Antibody mutations against a Halarchaeum twin-arginine translocation signal domain-containing protein

Target sequence: MDRRTLLRGAGTVALAALAGCAGTESAESSLLVASEDFHFDDDGALVVTAVVSNVGDARHGATVVFAPEVNGELVERRIEVELGAHETRAVETTYGDVDEADVSSLELSVSLEDVR

Starting antibody Fv: VH: QVQLTESGPGLVAPSQSLSITCTVSGFPRTKYSVHWVRQPPGKGLEWLVVILDSGSTFYNSALKSRLSISKDNSKSQVFLKMNSLQTDDTAMYYCARGSRMDYWGQGTTLTVSS VL: DIELTQSPATLSVTPGDSVSLSCRASQSISKELHWYQQKSHESPRLLIKYASTLESGIPSRFSGSGSGTDFTLSINSVETEDFGMYFCQQDYARPYTFGGGTKLEIK

The site spans target strand residues including H39, D41, R77 and E87–Y95, plus loop residues D42, D43, G96 and D97. It is largely acidic. Antibody residues carry H: or L: for heavy or light chain, numbered sequentially along each; unprefixed residues belong to the target.

All structures and binding changes here come from a computational model assessing predicted interfaces, not from measurement. Each design is compared with the template, the best design so far.

H:G98, in CDR-H3, only grazes D42. What does H:G98S do?

Prediction: Computed binding goes down, and the model finds no reliable pose. The loop may need glycine's flexibility or small size.

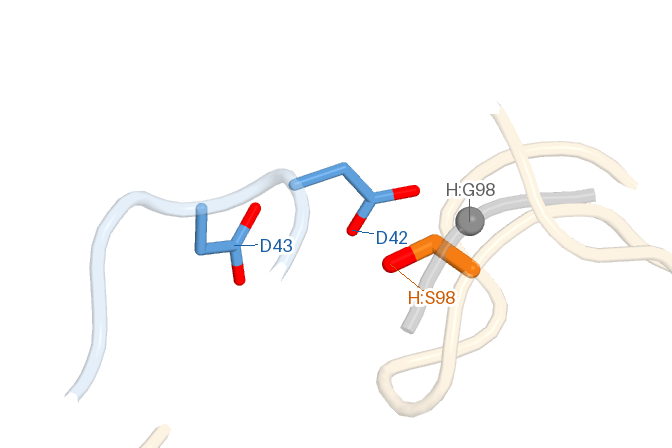
H:G98S overlaid on the template's pose near D42 and D43, with the old side chain gray, the new one orange and target residues blue. Throughout, dashed lines are the polar contacts of just the one model drawn; a bond that most other predictions lack is treated as absent in the text.

H:R100, also in CDR-H3, forms salt bridges with D41 and D43. How does H:R100G fare?

Prediction: The mutation is predicted to be damaging. No pose is trustworthy, but glycine cannot pair with the aspartates, which probably explains the loss.

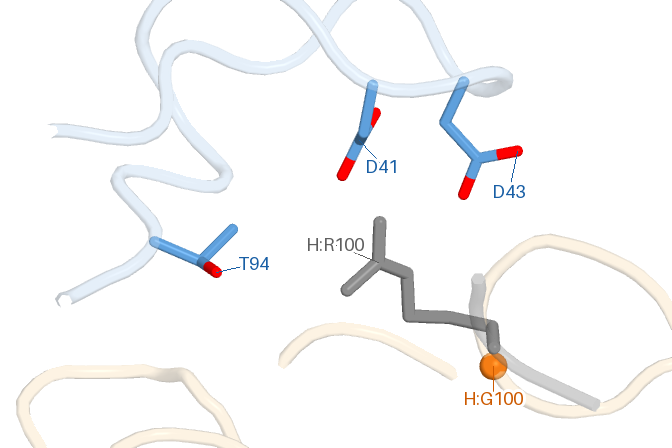
H:R100G overlaid on the template's pose, with D41, D43 and T94.

L:R94, in CDR-L3, lies against E92 and forms a salt bridge with it. What follows from L:R94T?

Prediction: Predicted binding is stronger, and this becomes the template. Threonine keeps the packing and hydrogen-bonds to the E92 backbone, including a link between main chains. H:F58 gains contact with T49 and E92, while some light-chain packing on R77 goes. A short, strand-favoring residue seems to let the backbones meet, outweighing the lost charge pair.

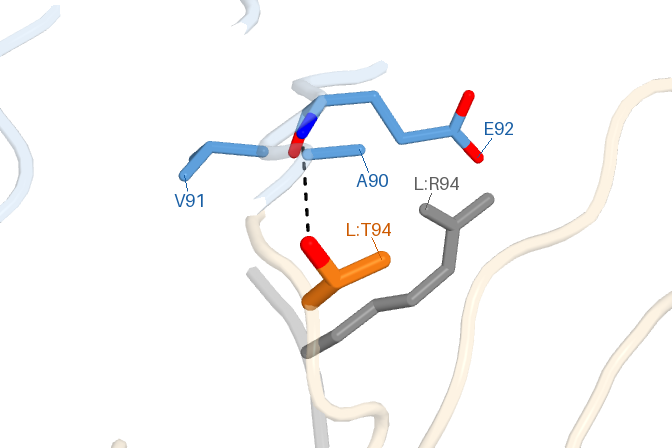
L:R94T beside A90, V91 and E92.

H:S99, in CDR-H3, rests on D41 and hydrogen-bonds to D42. L:Y50, in CDR-L2, hydrogen-bonds to D43 and covers G96. What about H:S99K+L:Y50K?

Prediction: The pair is expected to reduce affinity. H:K99 adds a salt bridge with D41 and a hydrogen bond to T94, but L:K50 loses D43 and scarcely reaches G96. The L:E32 salt bridge with R77 also disappears. Losing tyrosine may be the cost, though this design cannot separate the mutations.

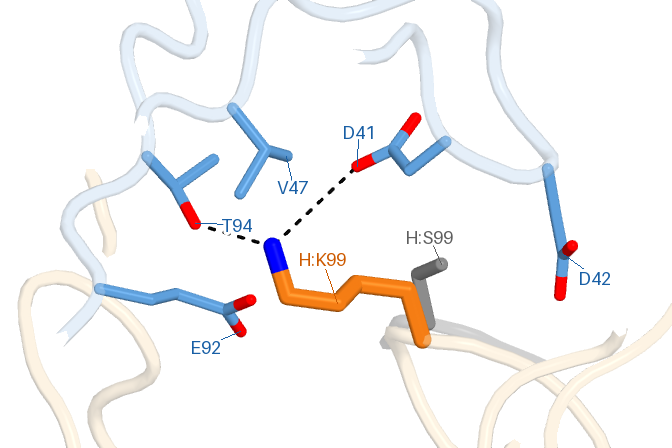
H:S99K, from H:S99K+L:Y50K, with D41, D42, V47, E92 and T94.

H:S54, in CDR-H2, has no lasting target contact, and H:S99 still meets D41 and D42. How does H:S54T+H:S99K compare?

Prediction: Computed binding goes up, and both mutations enter the template. H:T54 packs against H39. H:K99 bridges D41 and E92, hydrogen-bonds to T94 and keeps the backbone bond to D42. Lysine plausibly suits the gap between these carboxylates, and threonine's methyl adds surface, but neither can be credited alone.

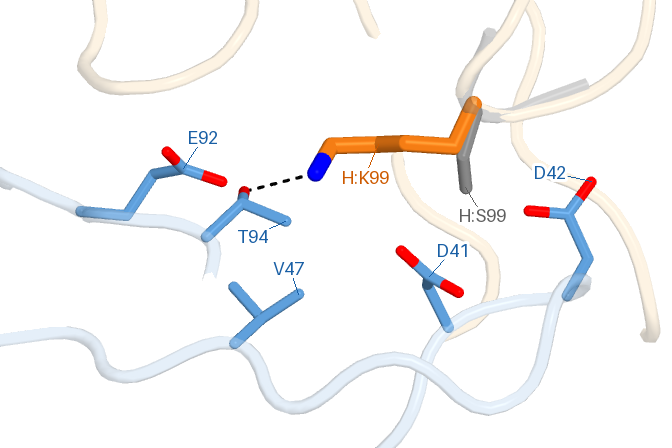
H:S99K, from H:S54T+H:S99K, with D41, D42, V47, E92 and T94.

L:Y92, in CDR-L3, lies against R77 and I79 while its backbone bonds to T93 and T94. What happens with L:Y92N?

Prediction: Predicted binding is much weaker, with no dependable pose. Asparagine lacks the broad ring, whose packing may hold the backbone against the target strand.

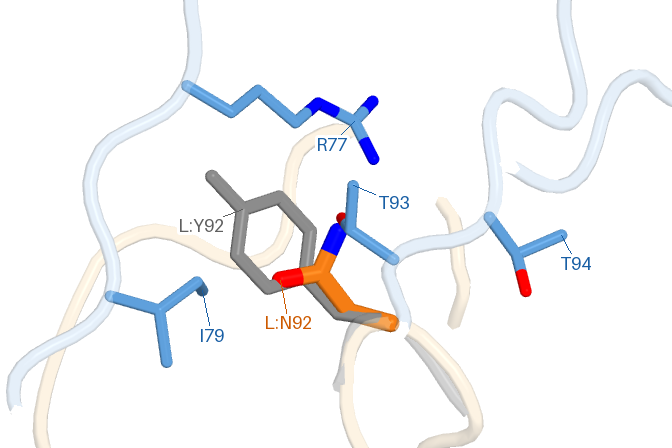
L:Y92N overlaid on the template's pose, with R77, I79, T93 and T94.

L:E32, in CDR-L1, pairs with R77, touches T94 and Y95, and hydrogen-bonds to the G96 backbone, close to the like-charged D97. What does L:E32I bring?

Prediction: It is expected to reduce affinity sharply. Isoleucine merely rests on G96. Its nonpolar side chain cannot hydrogen-bond to the exposed target backbone, a likely source of the penalty.

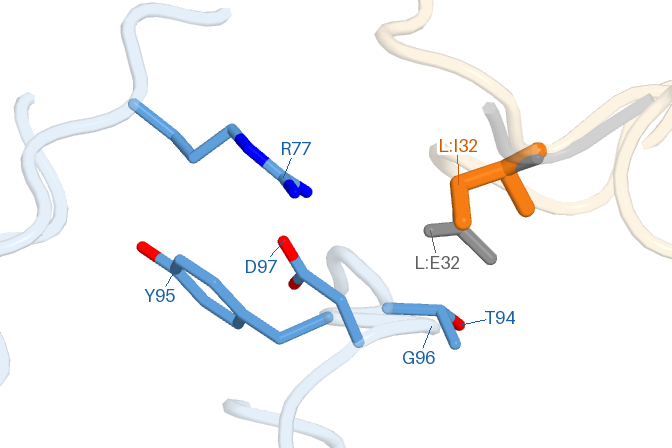
L:E32I with R77, T94, Y95, G96 and D97.

H:F58, in CDR-H2, spreads over A90, V91 and E92. What is the effect of H:F58A?

Prediction: Computed binding drops. Alanine keeps no steady contact, presumably being too short to cover this stretch of strand.

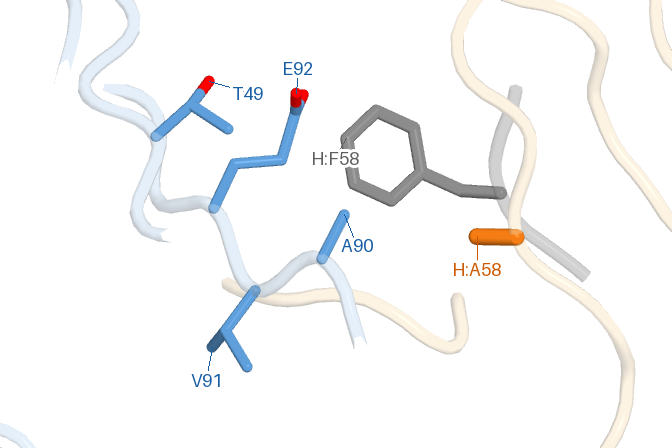
H:F58A with T49, A90, V91 and E92.

L:Y96, in CDR-L3, touches E92 and hydrogen-bonds to it. Where does L:Y96R lead?

Prediction: It is predicted to be severely damaging. Arginine forms a salt bridge with E92, and the heavy chain gains contacts with T49 and T88. However, L:D91 and L:Y92 lose their backbone bonds to T94, and L:T94 stops packing on E92. The charge pair apparently comes at the expense of the loop's fit.

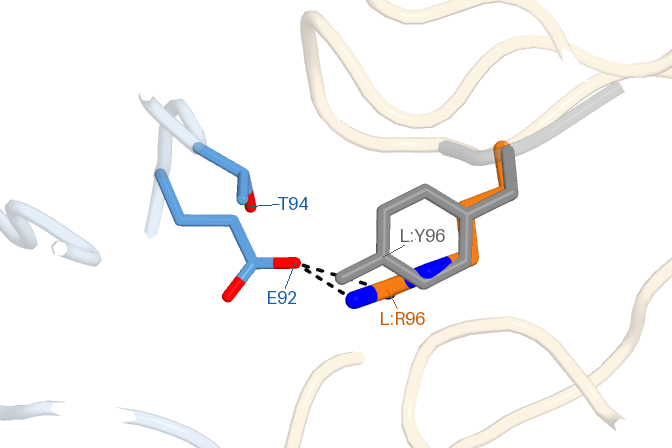
L:Y96R with E92 and T94.

L:T94 sits against E92. How does L:T94K fare?

Prediction: Computed binding falls steeply, and the pose is uncertain. Despite its complementary charge, lysine may be too long for this close approach.

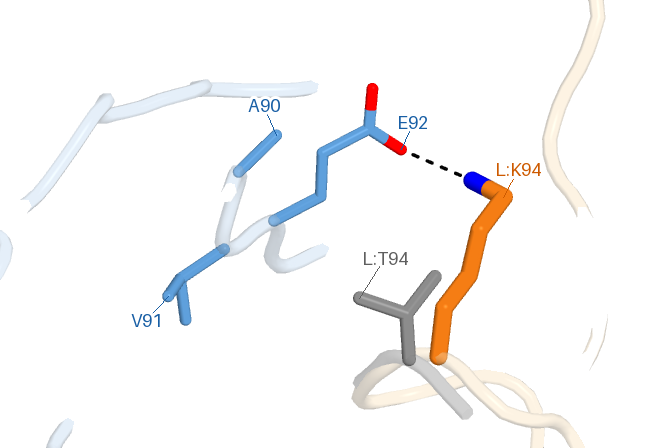
L:T94K with A90, V91 and E92.

And what of L:T94R, which replaces that same threonine against E92 with the original arginine?

Prediction: Predicted binding is far weaker, again without a reliable pose. Arginine could pair with E92 in the starting antibody, but every comparison at this position favors threonine, probably for its compact shape.

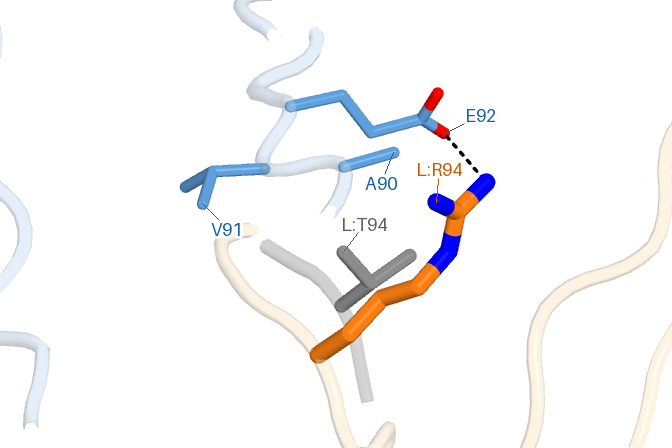
L:T94R with A90, V91 and E92.

H:K31, in CDR-H1, just brushes D42. What does H:K31N do?

Prediction: It is expected to reduce affinity. Asparagine makes no stable contact, and neighboring H:Y32 loses its packing on D42. Lysine may help through longer-range attraction to the acidic loop, though the contacts say little.

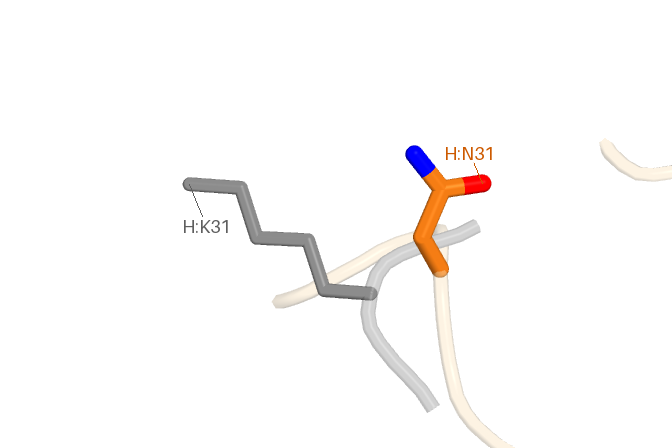
H:K31N, with no target residue close enough to be drawn.

H:S33, in the same loop, also makes only glancing contact with D42. What follows from H:S33K?

Prediction: The mutation is predicted to be highly damaging. With no convincing pose, the cause is uncertain; there may simply be no room for lysine.

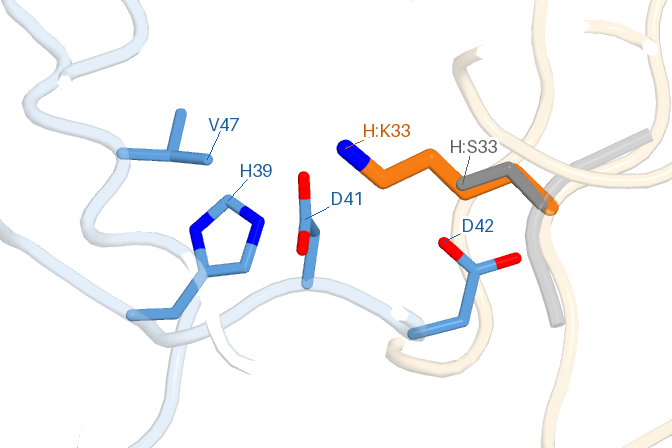
H:S33K with H39, D41, D42 and V47.

H:D53, in CDR-H2, hydrogen-bonds to H39. How does H:D53E compare?

Prediction: It is predicted to be advantageous and joins the template. Glutamate packs against H39 and D41 and reaches the D42 backbone with a hydrogen bond, while L:Y50 gains packing on D43. The extra methylene seems to improve the fit enough to offset the like charge of nearby D42.

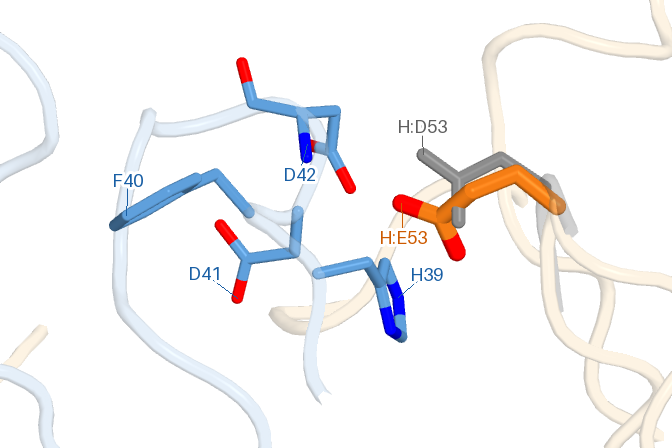
H:D53E with H39, F40, D41 and D42.

L:E32 still pairs with R77, touches T94 and bonds to the G96 backbone near D97. What happens with L:E32Q?

Prediction: It is expected to enhance affinity and is carried forward. Glutamine hydrogen-bonds to the backbones of T94 and G96, although the salt bridge goes, as does the L:D91 backbone bond to T94. The neutral amide probably wins by donating hydrogen bonds while avoiding repulsion from D97. Isoleucine also removed the charge but offered no such bonds.

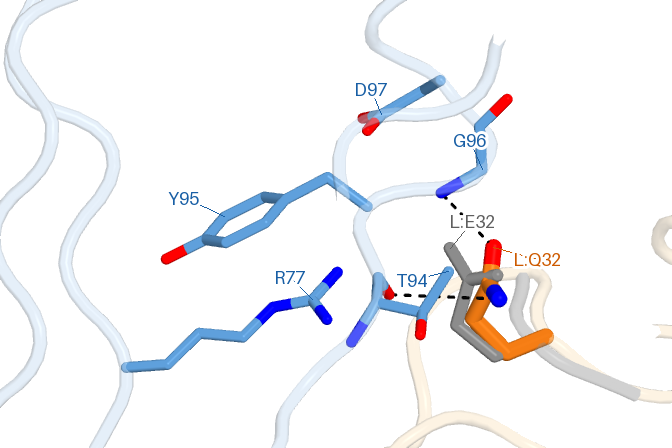
L:E32Q with R77, T94, Y95, G96 and D97.

L:Y50 now lies against D43 and G96, hydrogen-bonding to D43. What does L:Y50K do alone?

Prediction: Computed binding goes down sharply. Lysine hardly meets either residue. H:K99 gains a salt bridge with D41, but both it and H:E53 stop packing there. Tyrosine's ring and hydroxyl seem to suit this spot better than a flexible charge, which may also explain the result for H:S99K+L:Y50K.

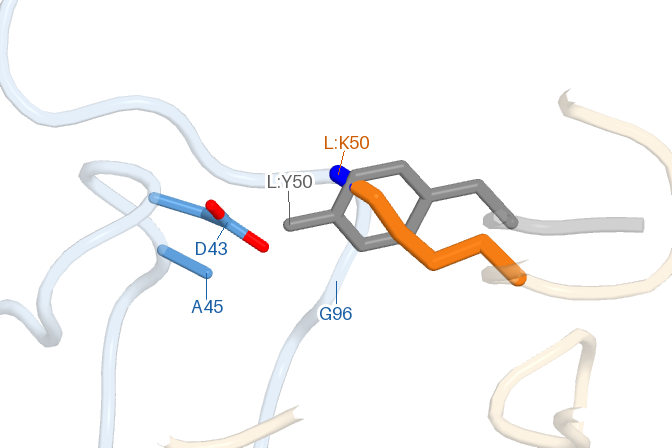
L:Y50K with D43, A45 and G96.

The best design overall carries H:D53E+H:S54T+H:S99K+L:E32Q+L:R94T. Its predicted binding is far stronger than the starting antibody's, and its interface is modelled with confidence.

Final sequence: VH: QVQLTESGPGLVAPSQSLSITCTVSGFPRTKYSVHWVRQPPGKGLEWLVVILETGSTFYNSALKSRLSISKDNSKSQVFLKMNSLQTDDTAMYYCARGKRMDYWGQGTTLTVSS VL: DIELTQSPATLSVTPGDSVSLSCRASQSISKQLHWYQQKSHESPRLLIKYASTLESGIPSRFSGSGSGTDFTLSINSVETEDFGMYFCQQDYATPYTFGGGTKLEIK

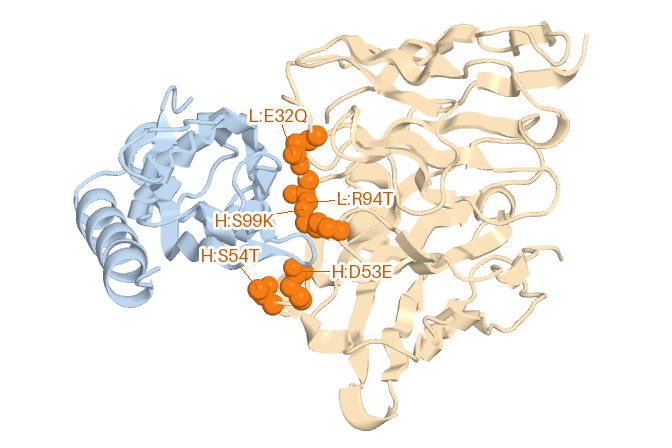
The whole final complex, with the target pale blue, the antibody pale orange and side chains that differ from the start as orange spheres.

What, then, does this target want? The predictions favor positive charge where it reaches the carboxylates: H:R100 at D41 and D43, framework L:K49 at D43, and H:K99 between D41 and E92. Along E92–G96, they favor hydrogen bonds to the target backbone, supplied by compact L:T94, neutral L:Q32 and the main chain of L:Y92. Aromatic rings suit H:F58 over A90–E92, L:Y92 against R77, L:Y96 at E92 and L:Y50 at D43 and G96. Near H39, the preferred design has H:E53 and H:T54, although the threonine and H:K99 improve the prediction only as a tested pair.

The predictions also favor keeping H:G98 and H:S33 small and retaining H:K31. They argue against trimming the rings, placing a nonpolar residue at L:32, or adding lysine or arginine at H:33, L:50, L:94 or L:96 merely because the surface is acidic.